Engineer: The target is a DUF2507 domain-containing protein from Lactobacillales.

Target sequence: MNWSYLFMSEKLYKSIIEDTKTKDFWGELFLRDSLIKELLGKDNHNIMYWAGKKMARKFQIKDALDLIIFFKQSGLGNLELKSESTSCVQWNLSGDIVDKRIQNDADADFMFEAGFLAQTTEQQMGVLAEAEMNPKEDKNGVVLIRVHMDQKQPSNTPIDNKSFEIINK

Starting minibinder: DEEIERILEEIREGARRLFRNGQRLMRLARARGKANPEIIAEIQRLFRLSLEMTEAASRIERLVRQ

Predicted complex (target, then binder):
Amino acid sequence: MNWSYLFMSEKLYKSIIEDTKTKDFWGELFLRDSLIKELLGKDNHNIMYWAGKKMARKFQIKDALDLIIFFKQSGLGNLELKSESTSCVQWNLSGDIVDKRIQNDADADFMFEAGFLAQTTEQQMGVLAEAEMNPKEDKNGVVLIRVHMDQKQPSNTPIDNKSFEIINK
Amino acid sequence: DEEIERILEEIREGARRLFRNGQRLMRLARARGKANPEIIAEIQRLFRLSLEMTEAASRIERLVRQ
Repeated sequence: MNWSYLFMSEKLYKSIIEDTKTKDFWGELFLRDSLIKELLGKDNHNIMYWAGKKMARKFQIKDALDLIIFFKQSGLGNLELKSESTSCVQWNLSGDIVDKRIQNDADADFMFEAGFLAQTTEQQMGVLAEAEMNPKEDKNGVVLIRVHMDQKQPSNTPIDNKSFEIINK
Repeated sequence: DEEIERILEEIREGARRLFRNGQRLMRLARARGKANPEIIAEIQRLFRLSLEMTEAASRIERLVRQ
């Protein structure tokens, strides 16, 4: 490997470990921003969106407050519900891990989070939903994720009355 | 203590209900053309208060488990 790869790997490690706000997230960021990114390459963007949807089908969160708690527990960041209408739910994603990922990579994506939010919304509302992000709308370390719902297209995802139970103790 | 844990779970359920009612308010305000910035800001405050209720219940539980 050439020297640029070695410097970037060491830089990523030091950036996270030497920061008391993020050092406990090294394992997560090593897997997501080094290992998985390396394995998926140019397909990372699309595969992570579908992976987010798949995880939301396995971890079926039943309401928005539990979703906020789950995101924090999972090390994905702090969710805030910015706005909600019948056609769109707008989420703000922020926090130390979000800041660090953006600091380390100006092209850091949040497609896993977007896919998880889209599928969760589809399951909760019973209608087709897809997420949209525009990085130009991200300000002050806050990532905006919009989930669009099509009230005319019912979801084919089966509804299971057994919801995933959040433990917040 | 089992009674303390029951009360804390009641508080968590109350927080979930408050958050859900905030969502209902926002959807209704937007549907009726009454979602001015001041009303939206207060509903967003309800979302934050719901989360603070949940966090307080969790902190109490950790302190009591001594």

Analyst: Every structure and every effect on binding here comes from a computational prediction, with nothing measured.

Engineer: The first trial makes the binder replacements Q23→Y and Q44→L. Q23, on helix 1, rests against target L81 and hydrogen-bonds to E84, while Q44, on helix 2, bonds to the backbone of target K82. What happens?

Analyst: The variant is expected to be a far weaker binder, so the start remains the incumbent. No reliable pose emerges. Losing the glutamines' hydrogen bonds may be the cause, but their effects can't be separated.

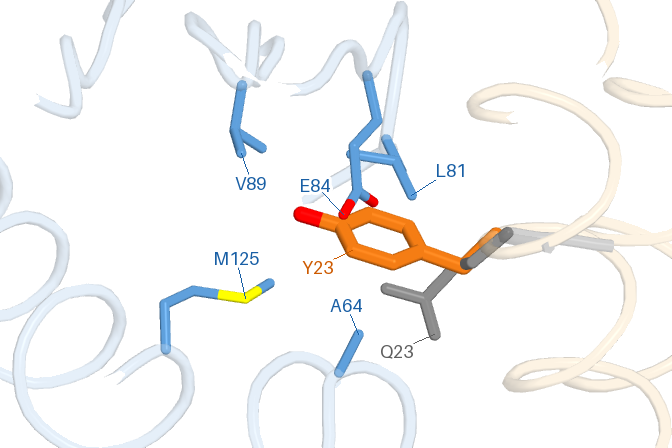
Q23→Y is overlaid on the earlier pose, with the old side chain gray, the new one orange, and target residues including L81 and E84 blue. Throughout, dashed lines are the polar contacts of just the one model drawn; some don't hold up in repeat predictions, and the text doesn't count them.

Engineer: What about R20→L on helix 1, where the arginine forms a salt bridge with target D63?

Analyst: That alone is expected to make a much weaker binder. Its placement on the target is uncertain, but leucine cannot pair with aspartate, which suggests the starting design depends on that charge.

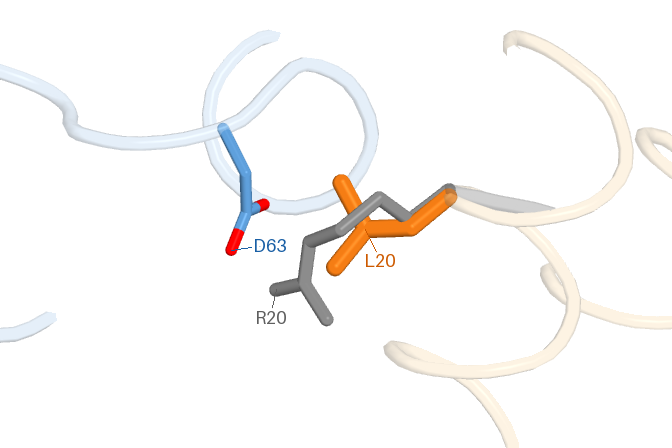
R20→L is laid onto the earlier pose beside target D63.

Engineer: Next are R16→H and F19→W, both on helix 1. R16 forms a salt bridge with target D66, and F19 nestles among target A64, L65, I68 and L81.

Analyst: The prediction is a far weaker binder, with no dependable pose. Tryptophan may be too bulky for that hydrophobic patch, though this trial doesn't isolate either replacement.

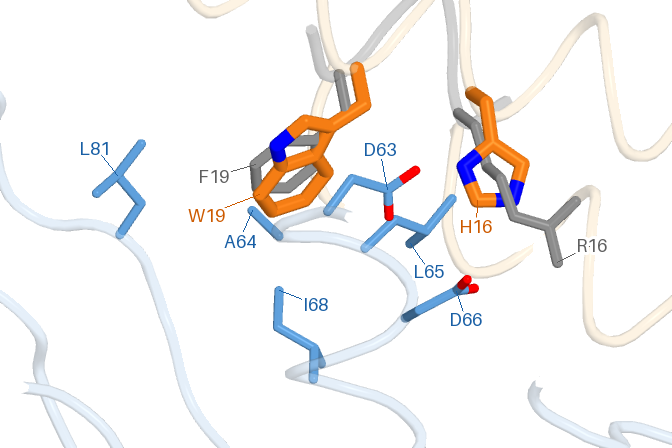
R16→H and F19→W appear with target A64, L65, D66, I68 and L81.

Engineer: And R16→Y with R62→D? R16 pairs with target D66, while R62, on helix 2, only grazes target K169.

Analyst: This too is expected to be a much weaker binder, and its contacts can't be trusted. Both replacements make the binder less positive, which may suit the acidic parts of the site poorly.

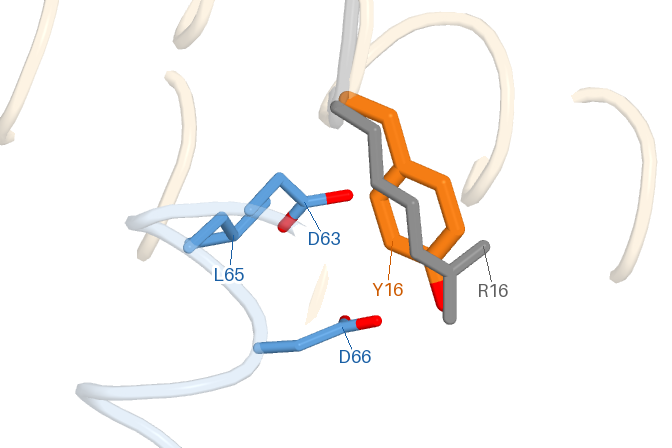
R16→Y is overlaid on the earlier pose near target D63, L65 and D66.

Engineer: Suppose R16→N comes with F19→A, changing both the partner of target D66 and the ring against target L65 and I68.

Analyst: A far weaker binder is expected. No convincing complex forms in the prediction. Alanine would leave much of the hydrophobic patch uncovered, and asparagine cannot keep the salt bridge, so either could contribute.

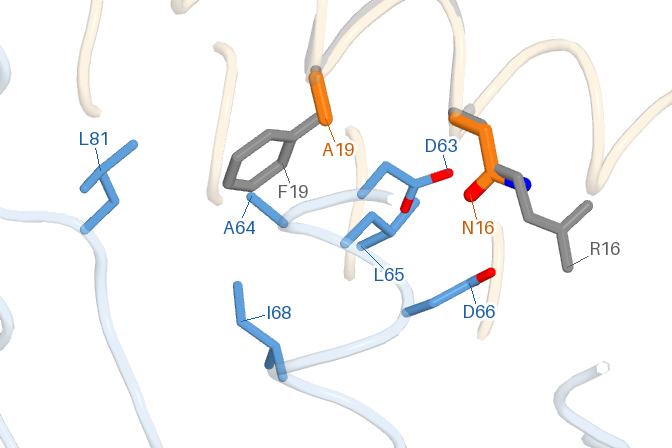
R16→N and F19→A are laid onto the earlier pose by target L65, D66, I68 and L81.

Engineer: How do Q23→I and Q44→D fare, given the glutamines' hydrogen bonds to target E84 and the K82 backbone?

Analyst: They are expected to give a much weaker binder, again without a settled pose. Isoleucine's side chain cannot hydrogen-bond, and aspartate lacks glutamine's donor group, so the hold on that target strand plausibly suffers.

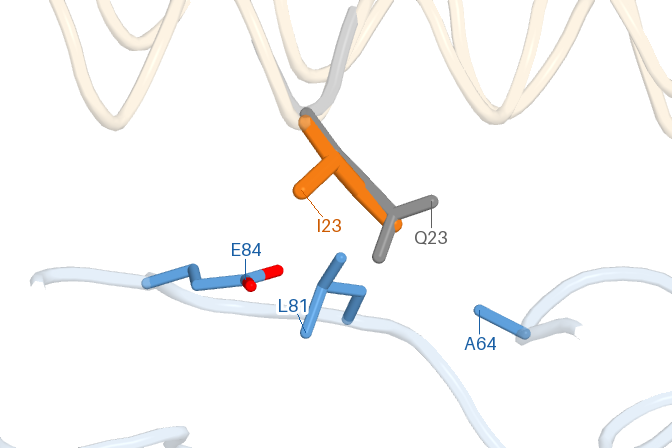
Q23→I is overlaid on the earlier pose among target A64, L81 and E84.

Engineer: Now R16→N joins L51→K. R16 pairs with target D66, and L51, on helix 2, lies against target L65 and I68.

Analyst: The expectation is a far weaker binder, leaving the start as the incumbent. There is no trustworthy pose to inspect. Burying lysine's charge against hydrophobic residues is probably costly, but the missing arginine may matter too.

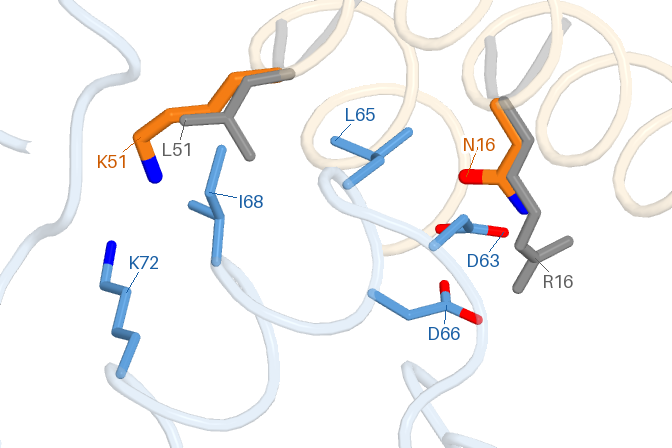
R16→N and L51→K are laid onto the earlier pose near target L65, D66, I68 and K72.

Engineer: What of I40→L and F47→Y on helix 2? I40 has no lasting contact with the target, and F47 leans on target L81.

Analyst: The variant is expected to bind about as well, so the incumbent stays. Y47 still meets target L81, and binder Q44 gains a hydrogen bond to that leucine's backbone. Either ring seems able to supply the packing.

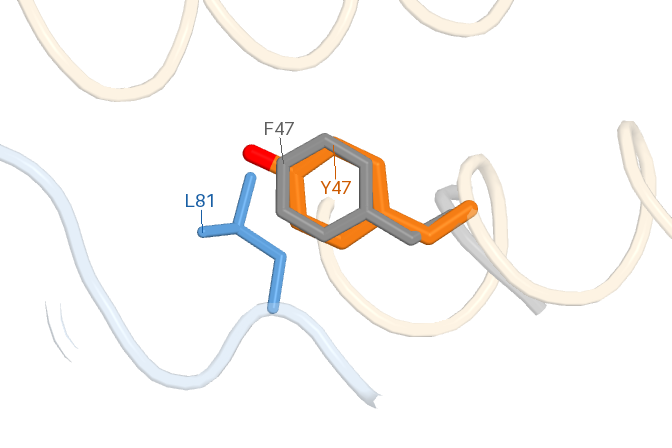
F47→Y is shown beside target L81.

Engineer: Then comes S50→A on helix 2, where the serine just brushes target L65.

Analyst: This is expected to be a stronger binder, and it becomes the incumbent. Alanine makes equally little contact, so the interface doesn't explain the gain. Its greater preference for helices may steady the binder.

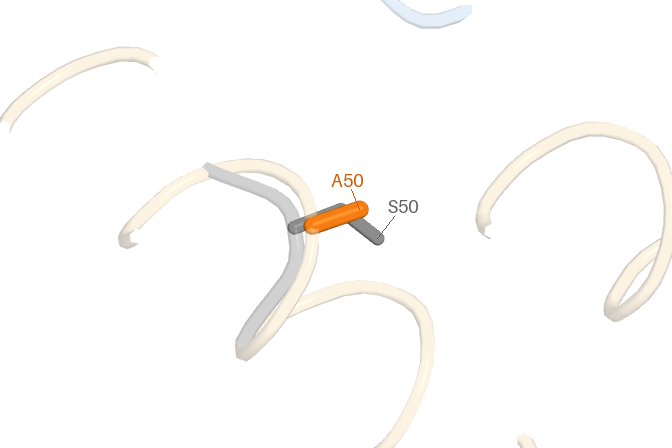
S50→A is shown with no target residue near enough to draw.

Engineer: With A50 in place, the next trial combines R16→H and T54→H. R16 has its salt bridge to target D66, and T54, on helix 2, scarcely reaches target L65, I69 and N168.

Analyst: Together they are expected to make a stronger binder, and both carry forward. H16 hydrogen-bonds to target D63 and D66 and lies against L65. H54 sits against target L65, I69 and N168 and hydrogen-bonds to N168, although binder R12 loses its bond to that residue's backbone. Fuller packing probably helps, but neither histidine can take sole credit. The result also casts suspicion on F19→W in the earlier pairing with R16→H.

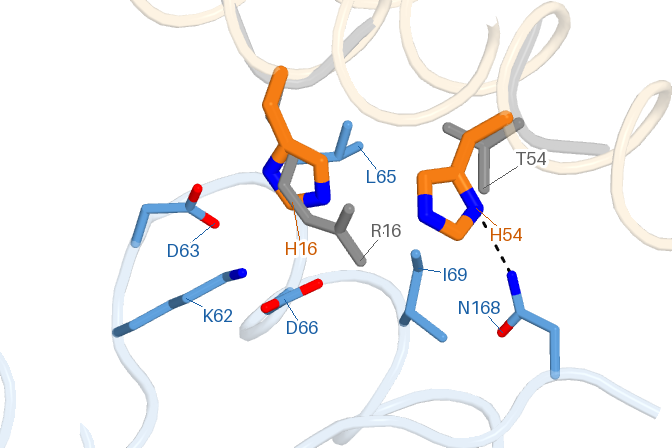
R16→H and T54→H appear with target D63, L65, D66, I69 and N168.

Engineer: How about F47→W and R62→Q? In the incumbent, F47 touches target L81 and R62 rests against target K169.

Analyst: Predicted binding is essentially unchanged, and neither is kept. W47 reaches target S83 as well as L81, while Q62 has no steady contact. Both positions may be tolerant, or a gain and a loss may cancel.

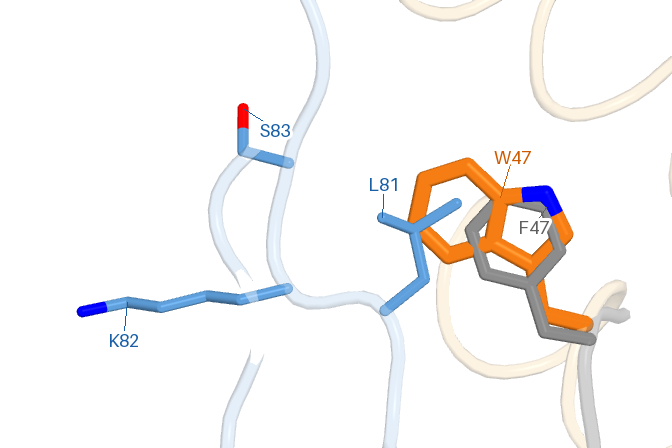
F47→W is shown with target L81, K82 and S83.

Engineer: On helix 1, consider M26→S and R30→Y. M26 lies against target S83 and E84, while R30 hydrogen-bonds to target S83 and touches S85.

Analyst: A stronger binder is expected, and this becomes the incumbent. S26 hydrogen-bonds to the backbone of target E84. Y30 keeps the bond to target S83 and spreads across S83, E84 and S85. Binder R27 gains a backbone-to-backbone bond with target E84, and packing against target N168 shifts from binder S58 to R12. The small serine and flat ring may together let the helix sit closer to the strand.

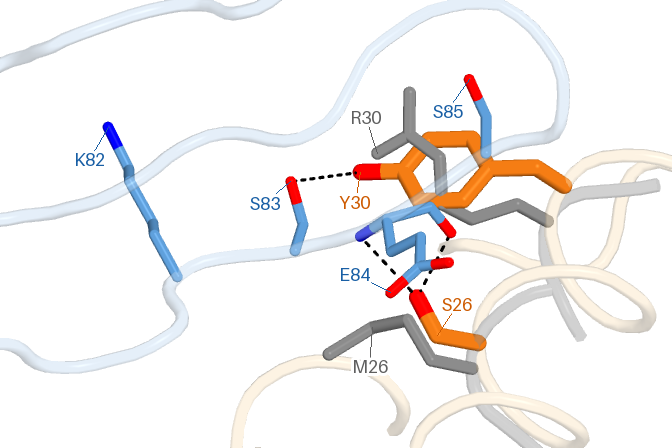
M26→S and R30→Y appear along target K82, S83, E84 and S85.

Engineer: What follows from Y30→F and E61→Q? Y30 has that hydrogen bond to target S83, and E61, on helix 2, touches target K169.

Analyst: The variant is expected to be neither a stronger nor a weaker binder, so the incumbent holds. F30 loses the bond but keeps the packing, and Q61 still meets target K169. The ring seems to matter more than its hydroxyl.

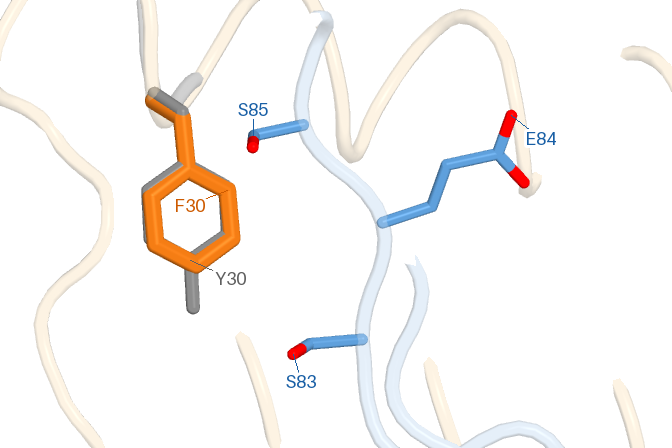
Y30→F is shown against target S83, E84 and S85.

Engineer: And Q23→Y by itself? Q23 now lies against target L81 and E84, still hydrogen-bonding to E84.

Analyst: It is expected to be a far weaker binder and is dropped. Y23 contacts target L81, S83 and V89 but leaves E84. Binder S26 and R27 also lose their bonds to the backbone of target E84, while S26 and Y30 form new ones to target S83. The larger ring apparently disrupts the network around E84.

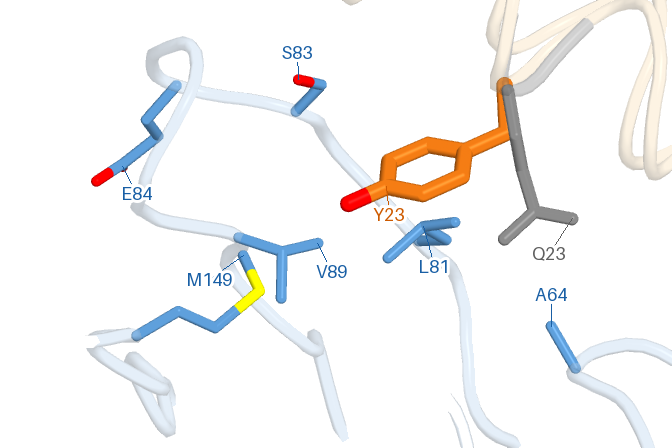
Q23→Y appears among target L81, S83, E84 and V89.

Engineer: Take Q23→A with E61→H, where Q23 bonds to target E84 and E61 touches target K169.

Analyst: The pair is expected to yield a much weaker binder, so the incumbent stands. H61 keeps the contact with target K169, but A23 hardly reaches target E84. Binder Y30 loses its bond to target S83, and S58 takes over from R12 in packing against target N168. Losing glutamine is the likelier cause, since every variant lacking Q23 fares badly, whatever the new side chain's size.

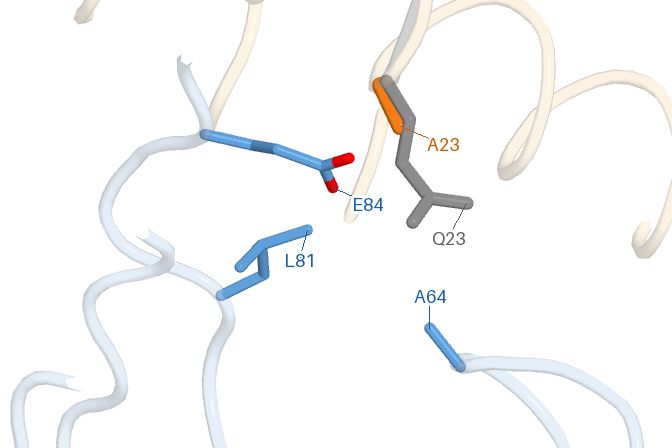
Q23→A is shown with target A64, L81 and E84.

Engineer: What about Y30→H and H54→Y? Y30 covers target S83 through S85 and bonds to S83, while H54 lies against target L65, I69 and N168.

Analyst: A comparable binder is expected, and neither replacement is kept. H30 bonds to target S83 and touches S85, Y54 preserves the packing, and binder Q44 loses its bond to the backbone of target K82. Both positions appear to accept more than one kind of ring.

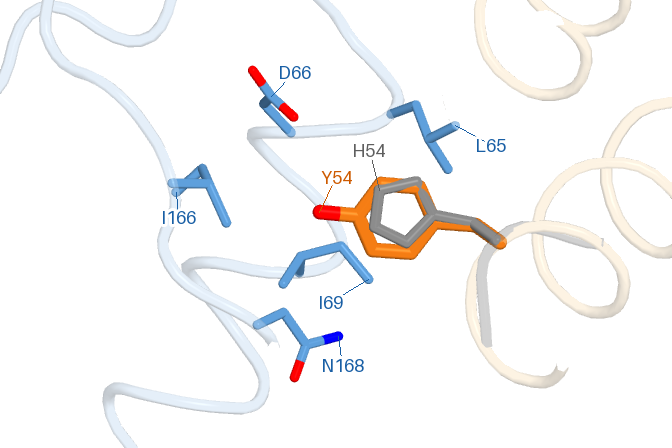
H54→Y appears near target L65, I69 and N168.

Engineer: Which design comes out best overall?

Analyst: The incumbent carrying R16→H, M26→S, R30→Y, S50→A and T54→H, which is expected to be a far stronger binder than the start and has a confidently predicted interface.

Its sequence: DEEIERILEEIREGAHRLFRNGQRLSRLAYARGKANPEIIAEIQRLFRLALEMHEAASRIERLVRQ

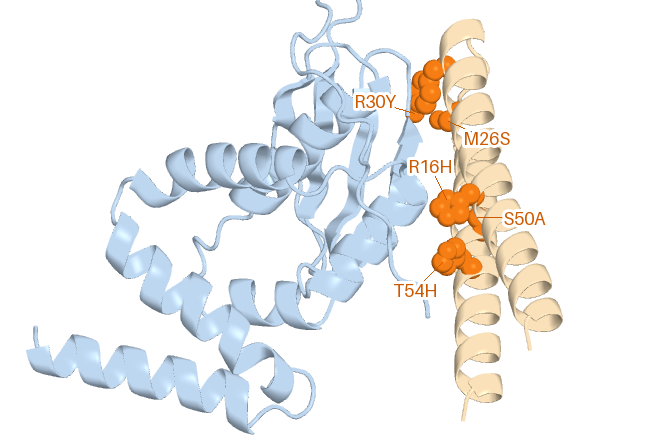
The whole final complex shows the target in pale blue and the binder in pale orange, with side chains that differ from the start as orange spheres.

Engineer: So what does this target want from a binder?

Analyst: The predictions favor a hydrophobic center, with binder F19, F47 and L51 covering target A64, L65, I68 and L81. Beside it, they favor hydrogen bonds to the target strand: binder Q23 above all, with S26 and R27, engages target E84, and Q44 reaches the backbone of target K82. The small serine at binder position 26 is favored together with a ring at 30. So is histidine at 16, facing target D63 and D66, together with a ring at 54 over target L65, I69 and N168. Alanine suits binder position 50, while 61 and 62 seem tolerant.

The predictions argue against replacing binder Q23, or putting leucine in place of R20, at least in the starting design. With less certainty, because those replacements come in pairs, they also disfavor resizing F19 or placing a charge at L51.